Scientist: The target is a methyltransferase domain protein from Aerococcus.

Target sequence: MKTNQYALFSEVYHQIFDQTLYQNWQNYLEDQVHSRLTHQEGLKILDMACGDGRLTLELAKAGYDVTGMDLSEEMLSIAQAEMQEAGVYVPYFQADMRSFKTETSYDLISIFCDSICYLDSLADLEATFKACYEALEKGGLLLFDIHSSYQMNCIYPDFQWVDSWDDAVFTWQSDQLRGPNTIDHLLNIFVKDEASQLYQRFEEVHQEQIWPLKNYQEALLSSGFTDIQITADFSQDKPSQKSRRLFFSCKK

Starting minibinder sequence: SRRRRSSDDAEIARDILAPYLRQIRRFSRSGQRSLISLLLFLLFRALMMILAESGGGRRRRRRR

Folding the sequences together gives this model.
Amino acid sequence: MKTNQYALFSEVYHQIFDQTLYQNWQNYLEDQVHSRLTHQEGLKILDMACGDGRLTLELAKAGYDVTGMDLSEEMLSIAQAEMQEAGVYVPYFQADMRSFKTETSYDLISIFCDSICYLDSLADLEATFKACYEALEKGGLLLFDIHSSYQMNCIYPDFQWVDSWDDAVFTWQSDQLRGPNTIDHLLNIFVKDEASQLYQRFEEVHQEQIWPLKNYQEALLSSGFTDIQITADFSQDKPSQKSRRLFFSCKK
Amino acid sequence: SRRRRSSDDAEIARDILAPYLRQIRRFSRSGQRSLISLLLFLLFRALMMILAESGGGRRRRRRR
Repeated sequence: MKTNQYALFSEVYHQIFDQTLYQNWQNYLEDQVHSRLTHQEGLKILDMACGDGRLTLELAKAGYDVTGMDLSEEMLSIAQAEMQEAGVYVPYFQADMRSFKTETSYDLISIFCDSICYLDSLADLEATFKACYEALEKGGLLLFDIHSSYQMNCIYPDFQWVDSWDDAVFTWQSDQLRGPNTIDHLLNIFVKDEASQLYQRFEEVHQEQIWPLKNYQEALLSSGFTDIQITADFSQDKPSQKSRRLFFSCKK
Repeated sequence: SRRRRSSDDAEIARDILAPYLRQIRRFSRSGQRSLISLLLFLLFRALMMILAESGGGRRRRRRR
């Protein structure tokens, strides 16, 4: 067995991952930089909940001074392997978004891909906004996205997806086991072991929640943010009742 | 595109899933369970982004 399992994963991951998957978030971020920041060069960006660093790396390739942050050391190991393979340096550090502190002040902080929806309470949300506020330069931006109430309460509940191959079964079930404004995603893959003819089960559980929009706005204002803009679905348009993803753009 | 149908969405999902499944089987044989979990998480994010963008999953049902 190879001793560097993350290098192996990174090699395969790079070849199968759809590089356009994060393009919409990058476009949104660049639109916000152009429309809301007074200077456009030398920007320091913190990409929070960066996961495997795919967006972080694309921002670095685009010339931004970007740093990645995630709670998961396993994800950061993947991000570091991807950085090394690309030949592009990106600083990464492990920290909790609710309590992180940095010596660097940033022009922009991003929390993308509904990552903030994994927070367990309004207190955690408030703590996260306060930590972000302290880490921003004056005039800086906090950008984040959440699932809309429509997505959480009308689209995801009772969602089921099953797909089968000769030797594997994939299932995805989503349900509101914890009530409105919450969703539990249960994913399974069953893979046949040829020697035993039995299936091995691999499981992921993801729990997300949102709060009413006024709770986000109140927490942002109490943390010191101003000029809070909410748009939908990577556009500059105001949300409608059927918008699926909401974007917050908040000034320090 | 609005040209897409539910069968087009299903084909796109299978194309995304197939390479992940191949790697999951590879990692299962080598006993790399933590990498399988990470791969499944990444697959989930990819499917959510693409299926949500196109307006729905292939085998969606509502229950009461």

Colleague: Every structure and effect on binding here comes from a computer model's assessment of the interface, not from measurement.

Scientist: What does Arg14→Lys + Leu42→Gln do to the binder?

Colleague: Computed binding stays about level with the start. In helix 1, Lys14 preserves the salt bridge to target Asp163. In helix 2, Gln42 still lies against target Phe9 and Tyr13, trading leucine's contact with Met75 for hydrogen bonds to Tyr13 and Asp52. Those bonds may just repay the cost of burying a polar group. Neither substitution is kept.

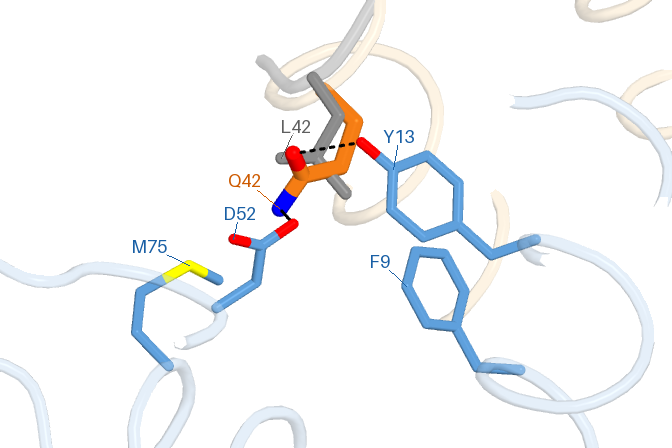
Leu42→Gln, with the old side chain gray, the new one orange, and target Phe9, Tyr13, Asp52 and Met75 blue. Each close-up shows one of several predicted models, with close polar atoms joined by dashes; the discussion ignores those that don't recur across predictions.

Scientist: How about Glu11→Asp + Met48→Gln?

Colleague: This variant is predicted to bind more tightly and becomes the best design so far. Binder Met48 rests against target Tyr156 and Trp172; glutamine keeps the Trp172 contact and hydrogen-bonds to Tyr156 and Glu208. Binder position 11 has no stable partner either way, so satisfying those polar groups is the likelier explanation, though neither substitution is tested alone.

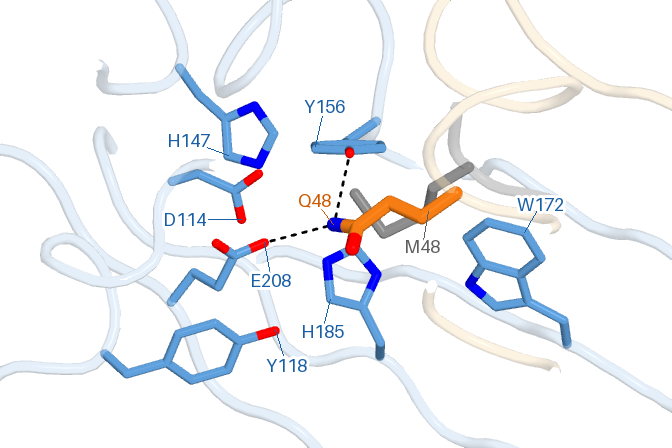
Met48→Gln near target Tyr156, Trp172 and Glu208.

Scientist: What follows from Arg14→Tyr + Arg59→Gln?

Colleague: The modelled interaction is essentially unchanged, and neither is retained. Tyrosine stays against target Trp165 but cannot form arginine's salt bridge to Asp163, suggesting that this charge pair is dispensable here. Position 59, in the binder's tail, makes no lasting contact before or after.

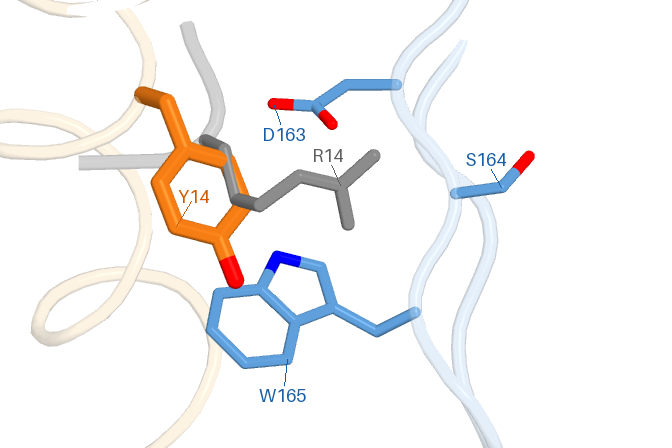
Arg14→Tyr beside target Asp163, Ser164 and Trp165.

Scientist: And Leu35→Ile + Phe44→Tyr + Leu47→Pro, all in helix 2?

Colleague: Computed binding goes down, so these are dropped. Beforehand, binder Leu35 touches target Gln5 and Phe9, Phe44 sits among target Trp172, His185, Leu187 and His206, and Leu47 meets target Phe170 and Trp172. The variant cannot be placed reliably, leaving its contacts unknown. Proline may disrupt the helix, but the other substitutions could contribute.

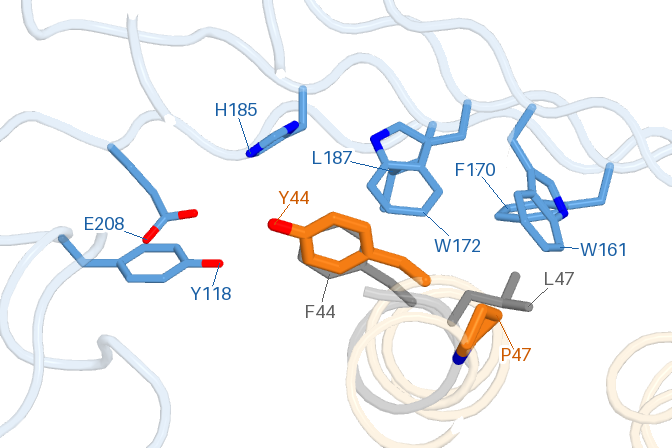
Phe44→Tyr + Leu47→Pro with target Phe170, Trp172, His185 and Leu187.

Scientist: What happens with Arg26→Ala + Arg58→Gly?

Colleague: Predicted binding holds steady, and the best design so far stands. Alanine removes a salt bridge from helix 1 to target Glu11, while binder position 58 has no regular partner in either form. Salt bridges exposed to water often contribute little, which may apply here.

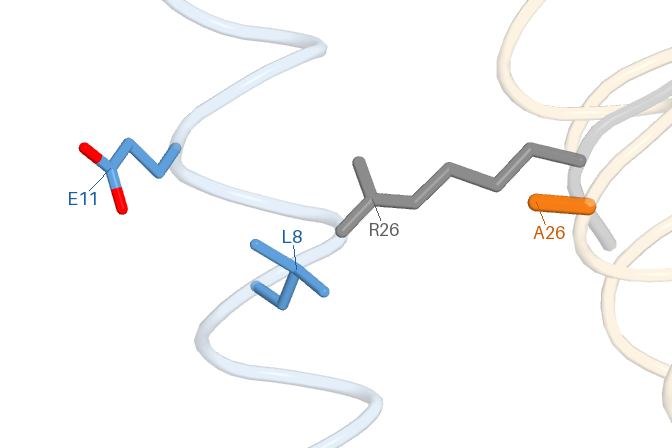
Arg26→Ala near target Leu8 and Glu11.

Scientist: How does Leu17→Thr + Arg59→Gly + Arg60→Val fare?

Colleague: The modelled interaction gets much stronger, and all three carry forward. Leu17 in helix 1 touches target Asp163, Trp165 and Phe170; the smaller threonine retains only Trp165. Neither tail position engages the target consistently. Elsewhere, binder Ala52 gains a backbone hydrogen bond to target Gln151, while binder Ser34 loses its bond to target Gln5. These contacts don't explain so large a gain.

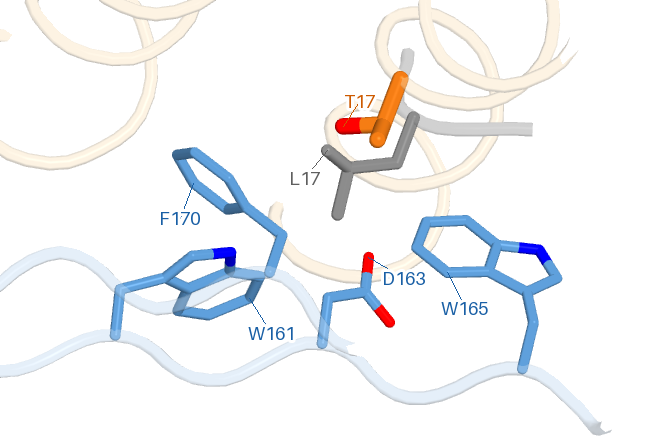
Leu17→Thr among target Trp161, Asp163, Trp165 and Phe170.

Scientist: What about Thr17→Phe + Leu38→Val?

Colleague: It is predicted to bind more weakly and is set aside. Phenylalanine reaches target Phe170 as well as Trp165, and valine keeps leucine's target neighbours, Phe9, Glu74 and Met75. However, binder Arg14 loses its hydrogen bond to the backbone of target Ser164. The large ring might displace helix 1, or valine might suit helix 2 poorly.

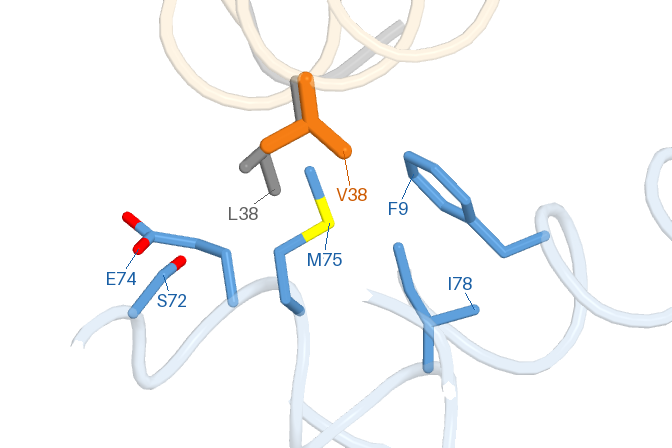
Leu38→Val beside target Phe9, Glu74 and Met75.

Scientist: And Gln23→Tyr + Met49→Ile?

Colleague: Computed binding drops, so neither stays. Tyrosine keeps the contact with target Val12, adding Ile16 and a hydrogen bond to Gln15. Isoleucine, like methionine, meets target Leu21, Tyr22 and Trp25. Nearby, binder Ala52 loses target Gln151 and Tyr156, so branching at 49 may unsettle that end of helix 2, although its effect isn't isolated.

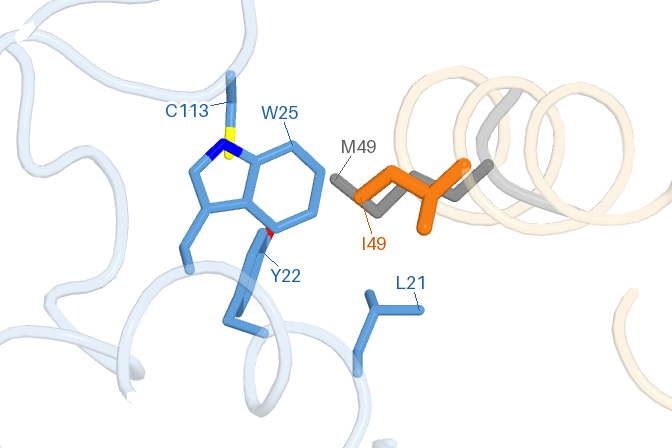
Met49→Ile with target Leu21, Tyr22, Trp25 and Cys113.

Scientist: What comes of Pro19→Ala + Leu40→Phe?

Colleague: Predicted binding is about the same, and the pair is left out. Phenylalanine adds target Leu187 and Phe202 to leucine's partners, Phe170, Ile189 and Glu204. Alanine only grazes target Ile16, whereas proline lies against both Gln15 and Ile16. Gains and losses may cancel.

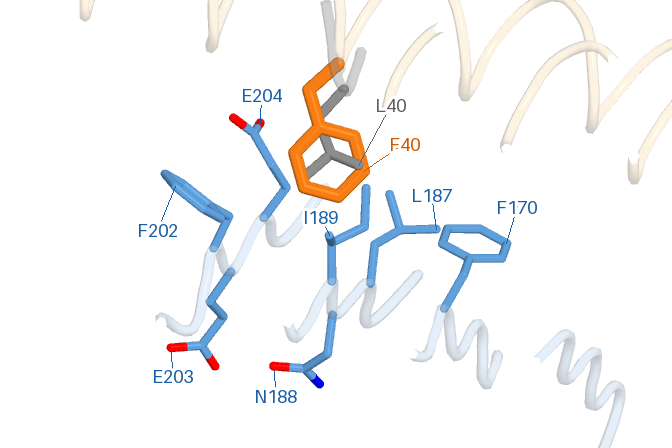
Leu40→Phe among target Phe170, Leu187, Ile189, Phe202 and Glu204.

Scientist: What is the effect of Arg3→Glu + Phe27→Glu?

Colleague: The modelled interaction is comparable, and neither is adopted. Binder position 3 loses a marginal contact with target Arg244. Binder Phe27 leans on target Leu8 and Phe9, while glutamate merely brushes Phe9. The contacts don't explain why losing this hydrophobic packing is tolerated.

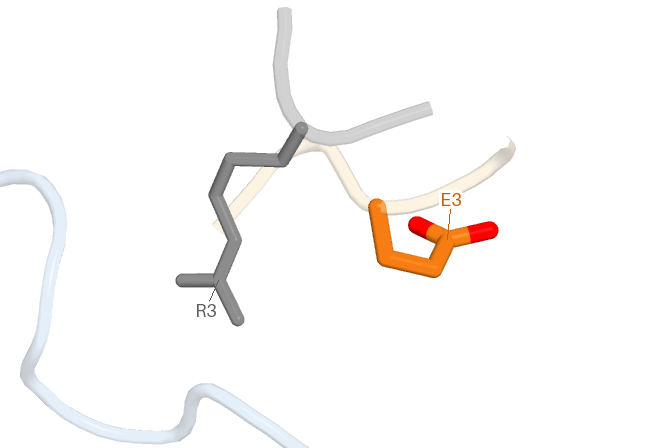
Arg3→Glu, with the old binder overlaid on the new pose and no target residue near enough to draw.

Scientist: How about Leu35→Met + Arg58→Gly?

Colleague: Computed binding goes up, making this the best design so far. Flexible methionine keeps leucine's contacts with target Gln5 and Phe9 and also reaches Tyr6. Binder Ile12 and Ile16 now meet target Phe17, and the backbone of binder Asp15 bonds to target Gln15. Methionine suits aromatic surroundings and is the likelier contributor, since Gly58 has no steady partner and appeared earlier in a neutral variant.

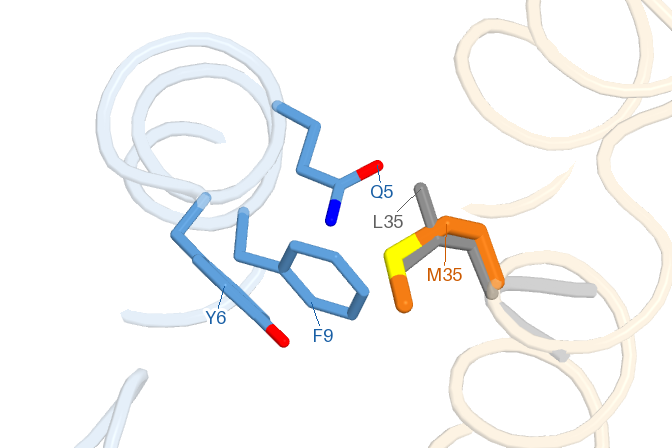
Leu35→Met beside target Gln5, Tyr6 and Phe9.

Scientist: What does Ala13→Thr + Arg33→Thr + Arg62→Lys do?

Colleague: The variant is predicted to bind far more weakly and is discarded. Binder position 13 still touches target Trp161, but Thr33 scarcely reaches target Phe202, where the long arginine rests. Tail position 62 remains unengaged. The binder shifts and loses target Phe17. Crowding at 13 or lost packing at 33 could be responsible.

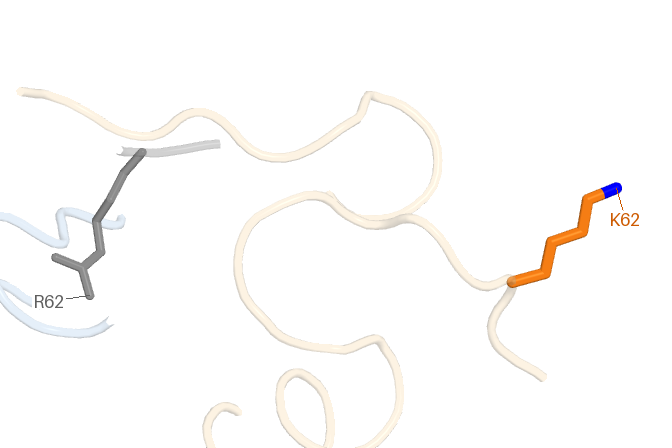
Arg62→Lys, with the old binder superimposed on the new pose and no target residue within drawing range.

Scientist: And Ala18→Arg + Tyr20→Arg + Arg25→Ala, all in helix 1?

Colleague: The modelled interaction gets much weaker, so none is kept. Beforehand, Ala18 touches target Trp165, Tyr20 meets target Val12 and hydrogen-bonds to Asp18 and Arg54, and Arg25 forms a salt bridge with target Asp167. None of the replacements holds a contact, and the binder moves. Losing several attachments together plausibly explains the drop.

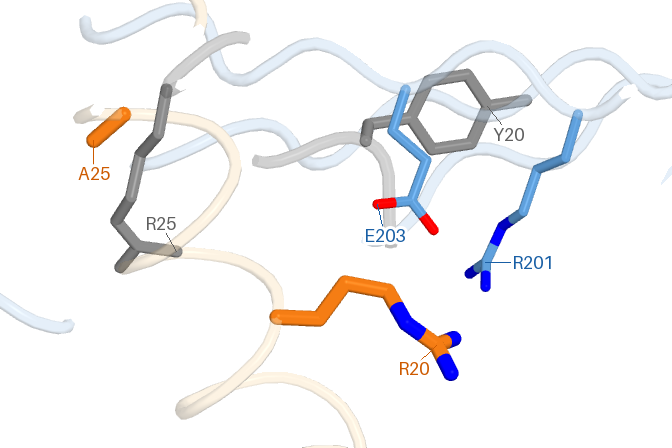
Tyr20→Arg + Arg25→Ala with target Arg201 and Glu203, the old binder overlaid on the new pose.

Scientist: What about Ser28→Ala + Arg63→His?

Colleague: Computed binding hardly changes, and the best design so far remains. Alanine keeps serine's contact with target Phe202 but lacks the hydroxyl that bonds to Gln200, so that bond seems optional. Neither residue at binder position 63 settles against the target.

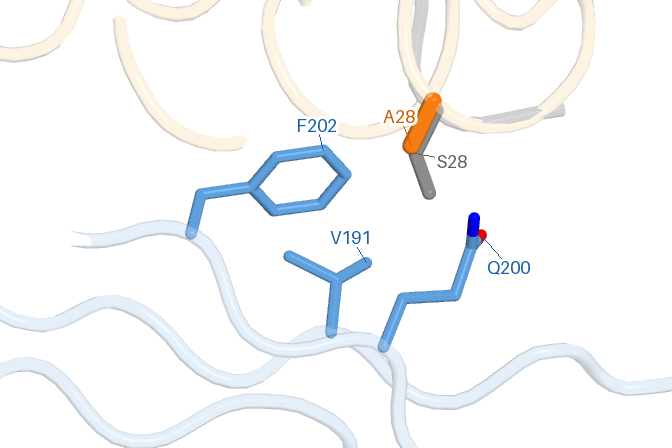
Ser28→Ala near target Val191, Gln200 and Phe202.

Scientist: How does Ala18→Arg + Arg25→Ala + Gly56→Ile turn out?

Colleague: Predicted binding falls sharply, and the variant is dropped. Binder Arg18 stays against target Trp165 and gains a salt bridge to Asp163, but binder Arg14 loses its own, suggesting competition. Ala25 gives up target Asp167 and only skims Val191, while Ile56 in the tail gains a glancing contact with target Arg244. Retaining binder Tyr20 is therefore not enough.

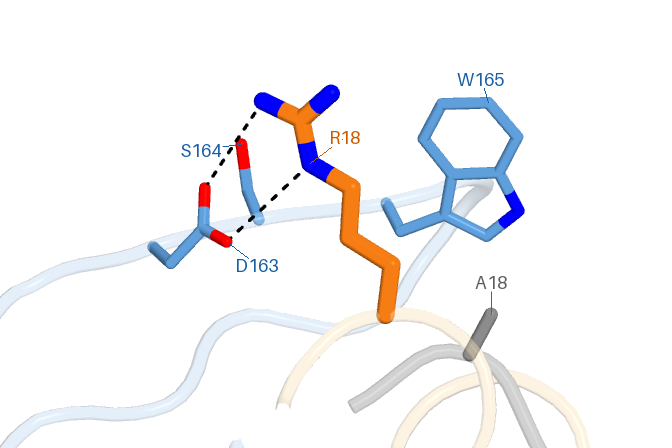
Ala18→Arg beside target Asp163, Ser164 and Trp165.

Scientist: And Arg25→Ala + Arg63→His?

Colleague: This is predicted to bind more weakly and isn't retained. Alanine touches target Val191 in place of the salt bridge to Asp167, and the binder repositions, losing target Phe17. Binder His63 has no stable contact and was tolerated earlier, which points to the loss of Arg25. The larger drops in variants also carrying Arg18 hint at an additional cost there.

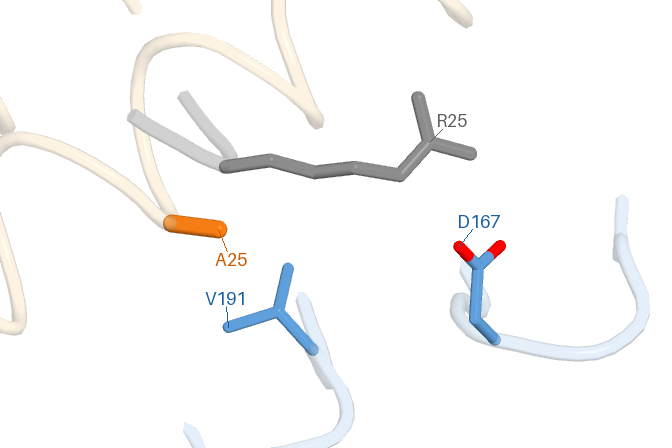
Arg25→Ala with target Asp167 and Val191.

Scientist: What happens with Phe27→His + Arg62→His?

Colleague: Computed binding goes down steeply, so both are rejected. Binder Phe27 covers target Gln5, Leu8 and Phe9; the more polar histidine holds none of them, and the binder shifts. Position 62 has no lasting partner either way. Lost packing may matter, but glutamate at 27 was tolerated before Met35 and Gly58 arrived, so any need for phenylalanine appears to depend on context.

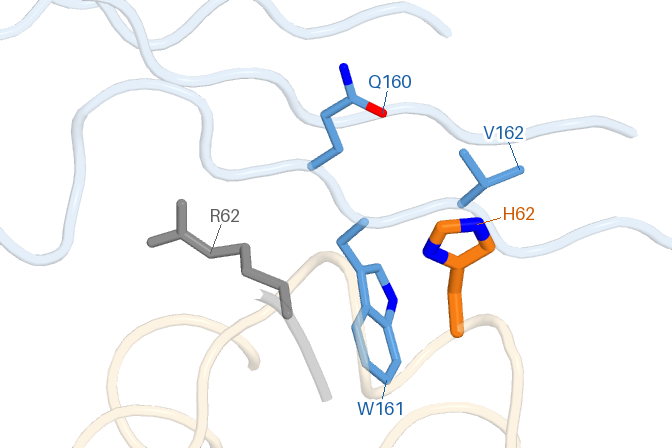
Arg62→His near target Gln160, Trp161 and Val162, with the old binder overlaid on the new pose.

Scientist: Which design is best overall?

Colleague: The one carrying Glu11→Asp + Leu17→Thr + Leu35→Met + Met48→Gln + Arg58→Gly + Arg59→Gly + Arg60→Val. It is predicted to bind far more tightly than the start, with a confidently modelled interface.

Final sequence: SRRRRSSDDADIARDITAPYLRQIRRFSRSGQRSMISLLLFLLFRALQMILAESGGGGGVRRRR

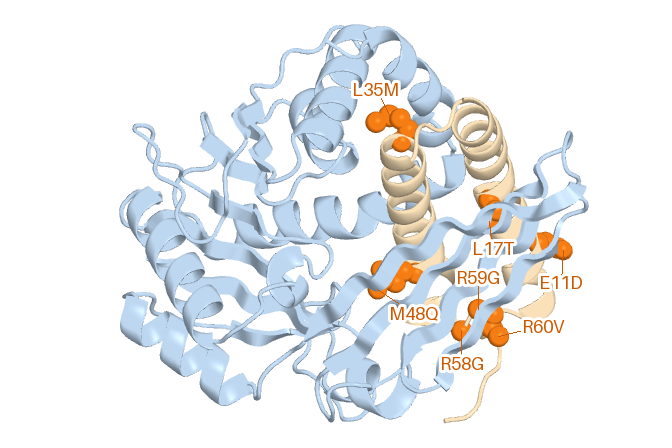
The final complex, with the target pale blue, the binder pale orange and side chains that differ from the start as orange spheres.

Scientist: What does this target want from a binder?

Colleague: The predictions favor two helices combining hydrophobic packing with well-placed polar groups. On helix 2, Met35, Leu38, Leu39 and Leu42 surround target Phe9, while Leu40, Phe44 and Leu47 cover the patch around target Phe170 and Trp172. Glutamine at 48 appears to suit target Tyr156 and Glu208.

On helix 1, they favor arginine at 25 facing target Asp167, small residues at 13, 17 and 18 beside the target's tryptophans, and, in the final pose, tyrosine at 20 and phenylalanine at 27. The salt bridges from binder positions 14 and 26 seem less important.

They disfavor variants that remove Arg25, shorten Arg33, or put proline at 47, valine at 38 or isoleucine at 49. Because substitutions come in groups, each preference is an inference, and extra contacts alone don't ensure tighter predicted binding.